User: What chemical problem does this site on a HAD family phosphatase pose?

Expert: It mixes acidic side chains and histidines with prolines and other nonpolar residues, so a binder must cover greasy patches without stranding the charges beside them.

User: Here are the sequences.

Target: MRDVGHGRAQHGHRGARRPAAEHGQPRGQKVASTSGYRLLALDLDGTILSANLQLDPRDVAAVKRICQAGIEVVACTGRPFPGAAPWVRRIGLDGPIVCYQGAQVRTLAGEMLLDHGIEHDLAMEVIRFARERDLHIQGYKDDRLLVERDRPEAHEYADHASMPINVVADLDVAMDATTPKLVIVALPAKLEALLPEVRRRWAGRLNAATSMPNYLEFTSIVSDKARALAFLCERMRIQQSQTVAAGDGRNDVTMIAWAGLGIAVEGSEPEVVAAADRTIPRPGHGGIQQLADLLIK

Starting 72-residue minibinder: MARFSSKQGRDIWLLLSFMYAIAQGKDTEELFAEFKEKLGDRMSEDDIRRFIDLMQSGNYEEAERFFFSAMR

Predicted complex (target, then binder):
């Protein structure tokens, strides 16, 4: 059965739903044609959004061209939902968002499609670890950034995430269910000194990795951008081989490696470049435009 | 800044903000201009350049020590 009847993928922006063809494909083929890709997973910060939080209009127009060619574009970001959704709207996307480092998949309206949060008791282990060391730690509930103290670390993160801080008396009480992630913000040398203990305590129980030199992020072991994309692809009936993923950070490595075509931004760490099939220029330097030319040919 | 109760708190916030900008891979001259604007007379141009160089070569511990020693 193969009636997928989408009709106008090449003529304009359209919804994501396209029934996957169930017909067997010859094994071993790598589809590189412009008509072979159906989904682009696009990281925000450092990929389309510059370090100065700017969107080049030419990159935004290139995303529109990709959408008009019938390719679904999905934002895949470490950002909390409220820090991601405004950018997704400004780019002109209306599909689902992978946010909180892959711990959630949300509609643009905010409906939860996937929630892989950290269980409360495990989150409290990390929070106690941070308290004992006078470290800044933050969590999230109902898209609110929660902290126990108003400190410089909280403000630095909040500035870049475009979210207000919410000071609460006790994270144990305020976060009474799962949380999509926890973040320790500290100077890089202090974070580096913590890593052996963090690994000893939580390897195999939580993902714990730096997303920036001053951010140590904890997520559920089932949370990552690639798993979230696989979830979306199943819902959309899109094969892994029909996906493209573009990113610049270590947190993008799994989705870049997982996709049918992996794209790294120029200047990324060697590990990110090694996971990719191609590179593109930085935001504002023609990268998304080159990606569009590659995918649409 | 009025949001911080101490000079130390403000300087920690500045350092974290600068490290974020460097980690984002901004151009070195763009970083220098931004840091010079935000620091004013609190750090010399030569010291700003050295701080950026230390961070870009991954010498985070030395960069932290240098930042605080170079601030006026």
């Amino acid at each position: 059965m193969r009636d997928v009847g989408h009709g106008r993928a090449q003529h304009g922006h359209r919804g994501a739903r396209r029934p996957a063809a169930e017909h067997g494909q010859p094994r071993g083929q790598k589809v590189a044609s412009t008509s072979g890709y159906r989904l682009l997973a696009l990281d925000l910060d450092g990929t389309i959004l510059s370090a100065n939080l700017q969107l080049d209009p030419r990159d935004v127009a290139a995303v529109k061209r990709i959408c008009q060619a019938g390719i679904e574009v999905v934002a895949c970001t470490g950002r909390p939902f409220p820090g991601a959704a405004p950018w997704v709207r400004r780019i002109g996307l209306d599909g689902p968002i992978v946010c909180y480092q892959g711990a959630q998949v949300r509609t643009l309206a905010g409906e939860m499609l996937l929630d892989h949060g950290i269980e409360h008791d495990l989150a409290m282990e990390v929070i106690r670890f941070a308290r004992e060391r006078d470290l800044h730690i933050q969590g999230y509930k109902d898209d609110r950034l929660l902290v126990e103290r108003d400190r410089p670390e909280a403000h630095e993160y909040a500035d870049h995430a475009s979210m207000p801080i919410n000071v609460v008396a006790d994270l144990d009480v305020a976060m009474d269910a799962t949380t999509p992630k926890l973040v320790i913000v500290a100077l890089p040398a202090k974070l580096e000194a913590l890593l052996p203990e963090v690994r000893r305590r939580w390897a195999g129980r939580l993902n714990a990795a730096t997303s920036m030199p001053n951010y140590l992020e904890f997520t559920s072991i089932v949370s990552d951008k690639a798993r979230a994309l696989a979830f979306l692809c199943e819902r959309m009936r899109i094969q892994q081989s029909q996906t493209v993923a573009a990113g610049d950070g270590r947190n993008d490595v799994t989705m870049i490696a997982w996709a049918g075509l992996g794209i790294a931004v120029e200047g990324s760490e060697p590990e990110v470049v090694a996971a990719a099939d191609r590179t593109i220029p930085r935001p504002g330097h023609g990268g998304i435009q080159q990606l569009a030319d590659l995918l649409i040919k | 800044m009025a949001r911080f109760s101490s000079k130390q708190g403000r300087d920690i916030w500045l350092l974290l903000s600068f490290m974020y900008a460097i980690a984002q891979g901004k151009d070195t001259e763009e970083l220098f201009a931004e840091f010079k604007e935000k620091l004013g007379d609190r750090m010399s141009e030569d010291d700003i350049r050295r701080f950026i160089d230390l961070m870009q070569s991954g010498n985070y511990e030395e960069a932290e020590r240098f930042f605080f020693s170079a601030m006026r």

Expert: All the structures and outcomes that follow are computed, with no experiment behind them. The binder's first helix supplies most of the starting interface.

User: What does the binder mutation A21Y do?

Expert: Predicted affinity is about unchanged, so the starting design remains the running best. Tyrosine reaches from the first helix to target A51, which alanine does not. However, binder K26 loses A51, and E34 replaces K26 and E30 in hydrogen bonding to target N52, so gains and losses may cancel.

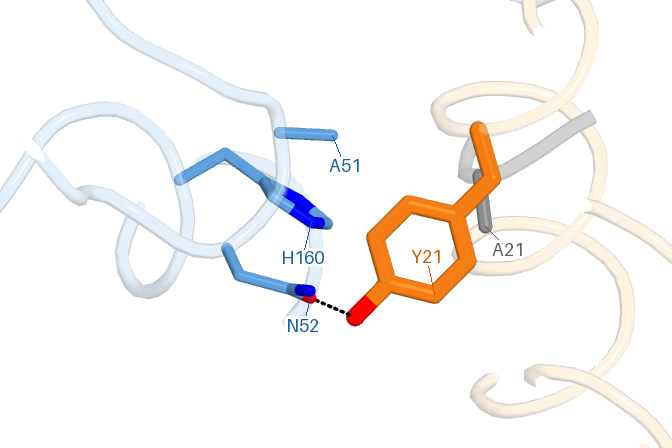
A21Y near target A51, N52 and H160, with the old side chain gray, the new one orange and target residues blue. The close-ups each come from a single predicted structure, whose polar contacts are dashed; the text follows the consensus of the predictions, so the two can differ.

User: And G58K?

Expert: The predicted effect is neutral, and glycine stays. Neither residue makes a lasting target contact from this loop.

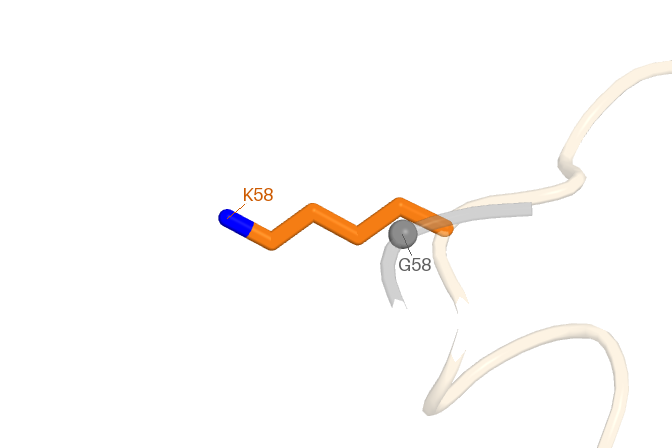
G58K, with no target residue near enough to draw.

User: What about G9S?

Expert: It is a better predicted binder and becomes the running best. Glycine only grazes target P152, whereas serine rests against it, probably filling a small gap beside the first helix.

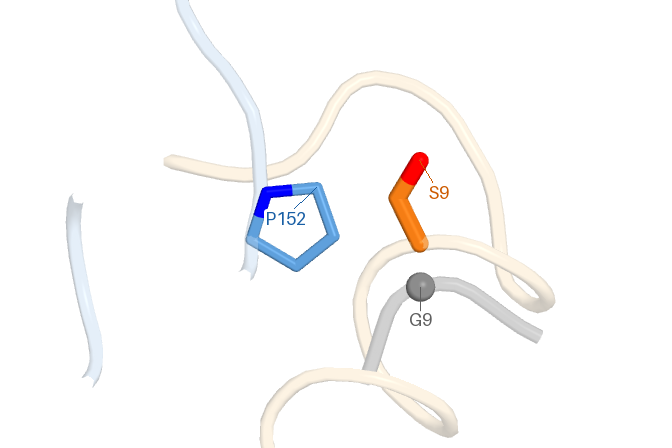
G9S beside target P152.

User: How does S17D+E61R fare?

Expert: Predicted affinity decreases sharply, and both are dropped. D17 hydrogen bonds to target H160, which serine only brushes, and R61, in the fourth helix, leans more firmly on target A189. Binder R3 loses a hydrogen bond to target H155. Placing aspartate near the target's acidic E156 may be costly, but neither mutation is isolated.

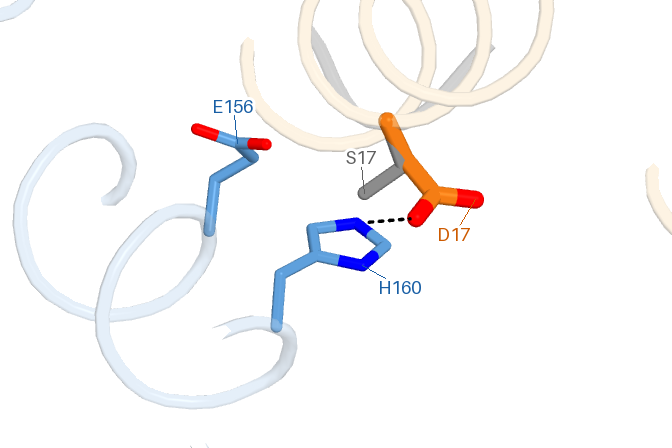
S17D with target E156 and H160.

User: And E30Q?

Expert: The calculation is indifferent, so E30 stays. Both side chains hydrogen bond from the second helix to target N52, an interaction that needs no charge.

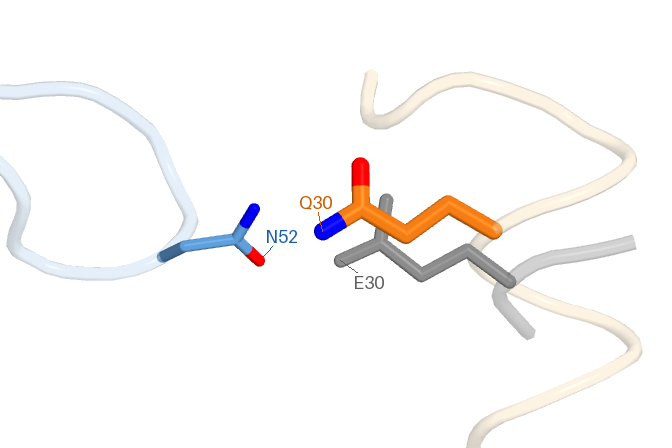
E30Q next to target N52.

User: What happens with M19D?

Expert: It is strongly disfavored and is discarded. Methionine lies against target L187 and P188; with aspartate, the model cannot place the binder reliably. A charge probably suits this nonpolar patch poorly.

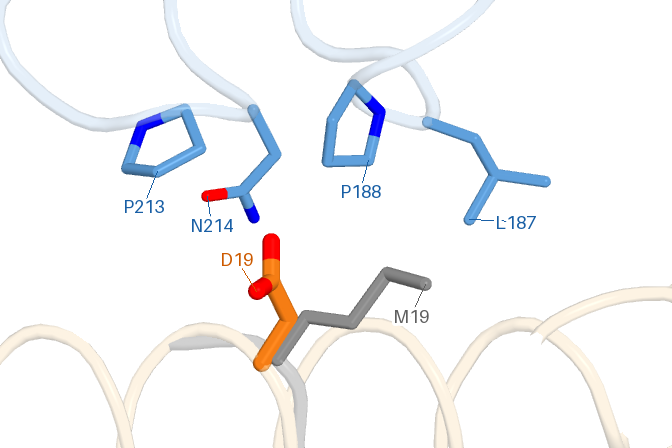
M19D laid onto the earlier pose, with target L187, P188, P213 and N214.

User: And S9V+E64Y?

Expert: This candidate is a much poorer predicted binder, so neither is kept. S9 touches target P152 and E64 touches target L187 beforehand, but the new pose is too uncertain to read. Either larger side chain might crowd the interface.

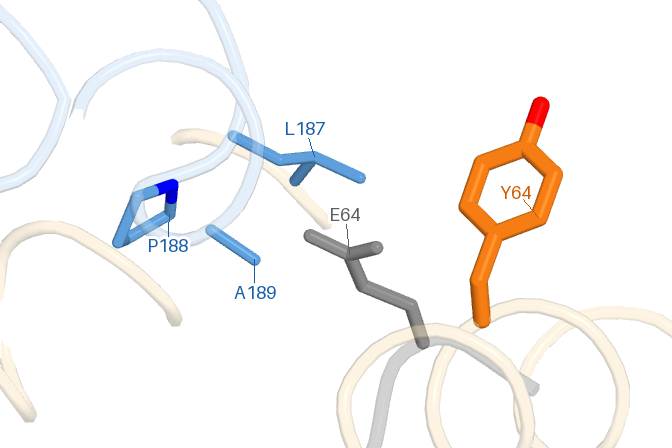
E64Y near target L187, P188 and A189.

User: What about A23P+Q24L?

Expert: Predicted affinity hardly moves, and the running best stands. Position 23 still meets target P213, and position 24 still meets A51 and M212. Binder L16 adds contacts with target V185 and A186 and a backbone hydrogen bond to N214, without net benefit.

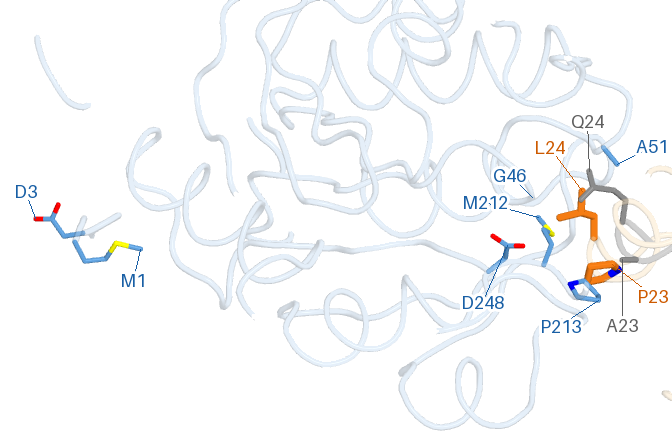
A23P+Q24L with nearby target residues including A51, M212 and P213.

User: What does G58K do with S9 present?

Expert: The predicted effect is positive, and K58 joins the running best. Where glycine has no partner, lysine forms a salt bridge with target E269, plausibly outweighing the hydrogen bond binder R3 loses to target H155. The contacts do not explain why this bridge is absent in the earlier G58K candidate.

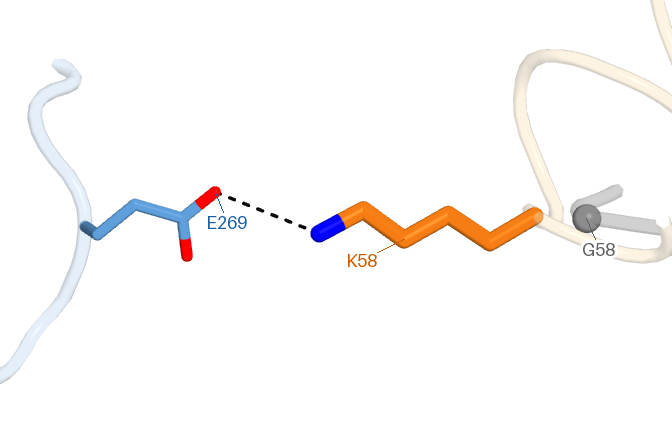
G58K with target E269.

User: And F4Y?

Expert: Predicted affinity decreases greatly, so F4 stays. From the N-terminal loop, phenylalanine covers target P152 and H155. Tyrosine keeps only P152, and binder W13 loses its own contact with that proline. The added hydroxyl may disturb this cluster of rings.

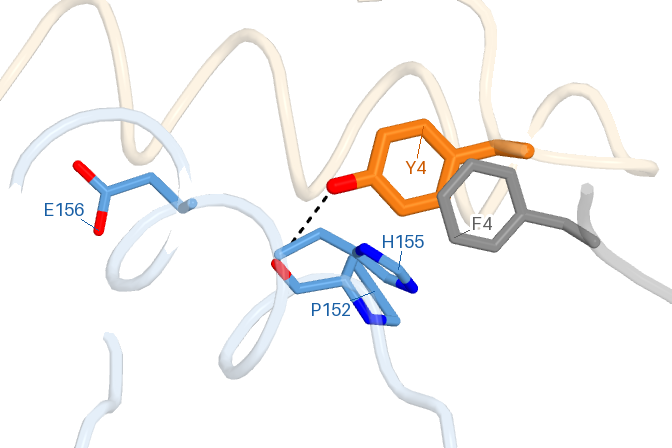
F4Y beside target P152, H155 and E156.

User: How about A21Y+Q24M?

Expert: The calculation favors this pair, and both enter the running best. Y21 gains target A51 and H160, while M24 keeps A51 and M212 and extends to D45 and G46. Binder Y20 also reaches A51, and binder G25 and E30 engage target R282 through a backbone hydrogen bond and a salt bridge. The binder gives up K26's contact with A51, E30's with N52 and E61's with A189.

Broader coverage around A51 may explain the gain. A21Y alone is neutral on the starting design, but Q24M is never isolated, so the credit belongs to the pair.

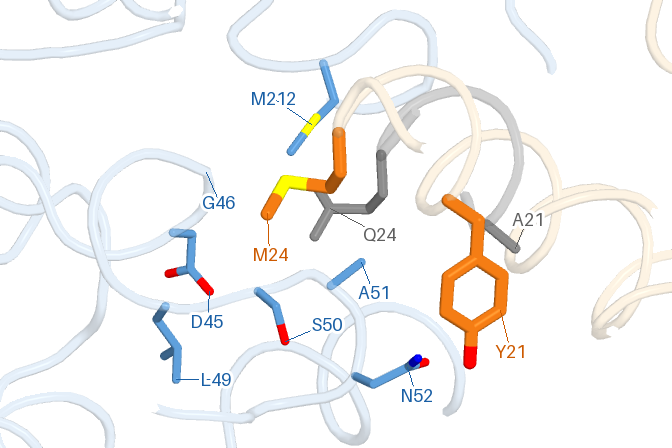
A21Y+Q24M with nearby target residues including D45, G46, A51 and M212.

User: And M1G?

Expert: The predicted effect is negligible, so M1 remains. Neither residue engages the target from the binder's tip. Elsewhere, binder K26 regains target A51 while E30 loses its salt bridge to target R282.

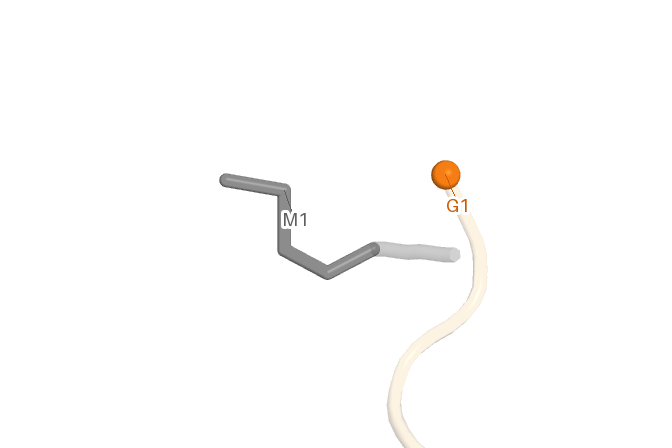
M1G, with the old binder laid onto the new pose and no target residue close enough to draw.

User: What about F4Y+E30G?

Expert: The predicted effect is strongly negative, and neither is kept. Y4 only skims target H155 and D159 instead of covering P152 and H155, and glycine removes the salt bridge to target R282. F4Y is already disfavored alone, so the cost of E30G is unclear.

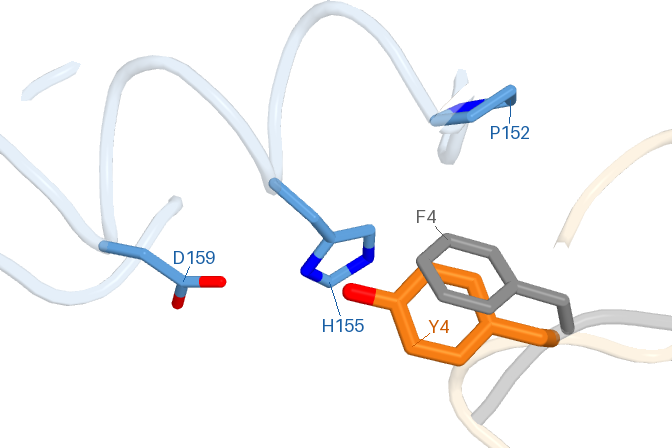
F4Y near target P152, H155 and D159.

User: And R3K+F4Y?

Expert: It is a poorer predicted binder and is set aside. Arginine lies against target H155 and forms a salt bridge with D159; lysine does neither, despite its matching charge. Y4 holds only target P152. The loop seems to loosen, though R3K cannot be blamed separately.

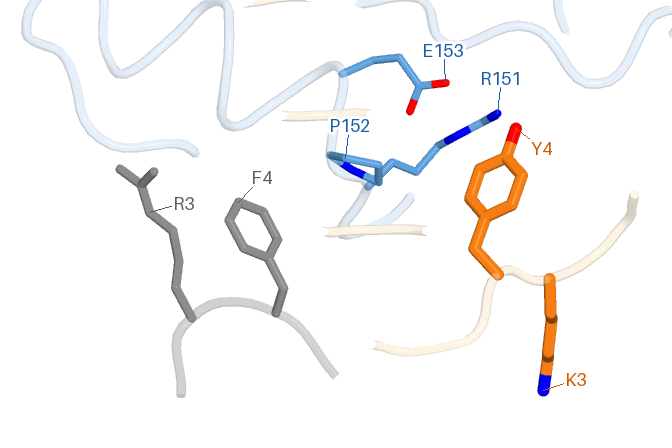
R3K+F4Y, with the old binder laid onto the new pose, near target R151, P152 and E153.

User: How does L16Q+D27E fare?

Expert: Predicted affinity decreases steeply, leaving the running best unchanged. Glutamine keeps target E156, L187 and N214 and hydrogen bonds to N214, but loses E153, while binder W13 loses target P152. Loop position 27 only grazes target R282 either way. A polar group at the interface's center is the likelier cause, though it is not isolated.

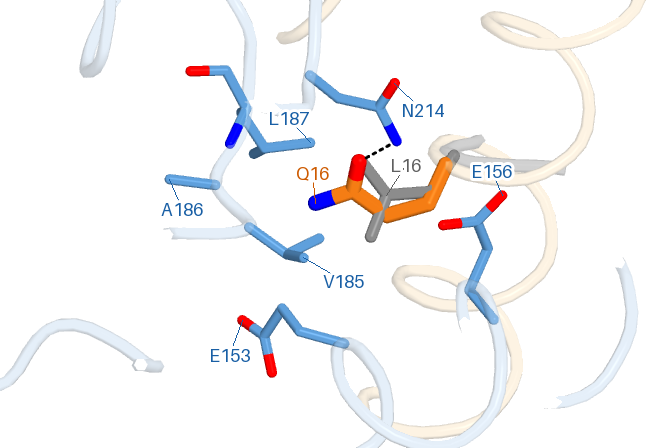
L16Q among target E153, E156, V185, A186, L187 and N214.

User: And F4Y alone on the current running best?

Expert: The calculation disfavors it, so F4 remains. Here tyrosine keeps both target P152 and H155, but binder R3 loses its salt bridge to target D159. The lost contacts vary among the tyrosine candidates, suggesting that the hydroxyl unsettles the loop as a whole.

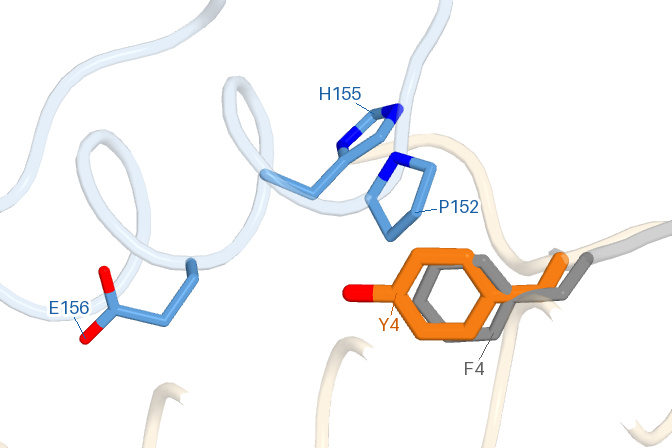
F4Y with target P152, H155 and E156.

User: What does M19T do?

Expert: Predicted affinity increases, and T19 is carried forward. Threonine gives up target L187, keeps P188 and gains P213 and N214. Binder L16 adds target V185 and A186 and a backbone hydrogen bond to N214, although those gains accompany no benefit with A23P+Q24L. A compact residue may seat the helix more closely, provided it is uncharged, unlike aspartate.

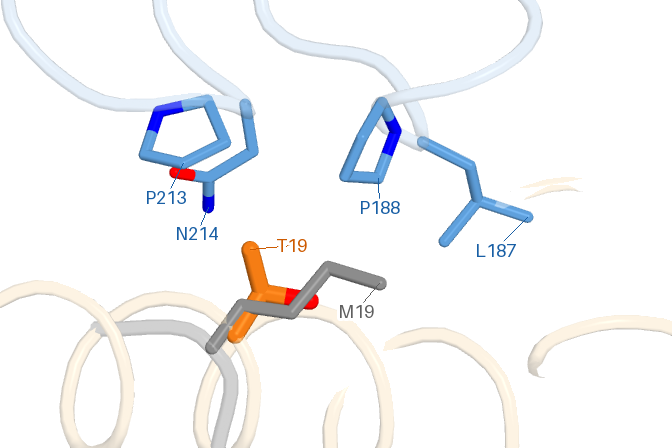
M19T among target L187, P188, P213 and N214.

User: Which design is best overall?

Expert: The one carrying G9S+M19T+A21Y+Q24M+G58K, a far better predicted binder than the start, with a confidently modelled interface.

Final sequence: MARFSSKQSRDIWLLLSFTYYIAMGKDTEELFAEFKEKLGDRMSEDDIRRFIDLMQSKNYEEAERFFFSAMR

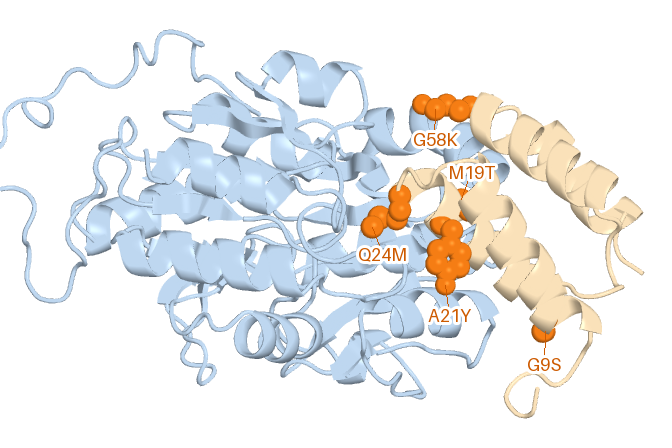
The final complex, with the target pale blue, the binder pale orange and side chains that differ from the start as orange spheres.

User: So what does this target want from a binder?

Expert: The predictions favor a first helix with a largely nonpolar face: binder W13 against target H155 and E156, L15 and L16 against L187, and Y20 against H160, M212 and Y215. They favor small, uncharged residues at two spots, S9 by target P152 and T19 by P188 and P213, and the larger pair Y21 and M24 around target A51.

At the edges, the favored design has F4 on target P152 and H155, plus salt bridges from binder R3, E30 and K58 to target D159, R282 and E269, respectively.

The calculation argues against tyrosine at binder position 4 and aspartate at 19. It also disfavors S17D+E61R, S9V+E64Y and L16Q+D27E, though only as pairs. An extra hydrogen bond does not by itself make a better predicted binder.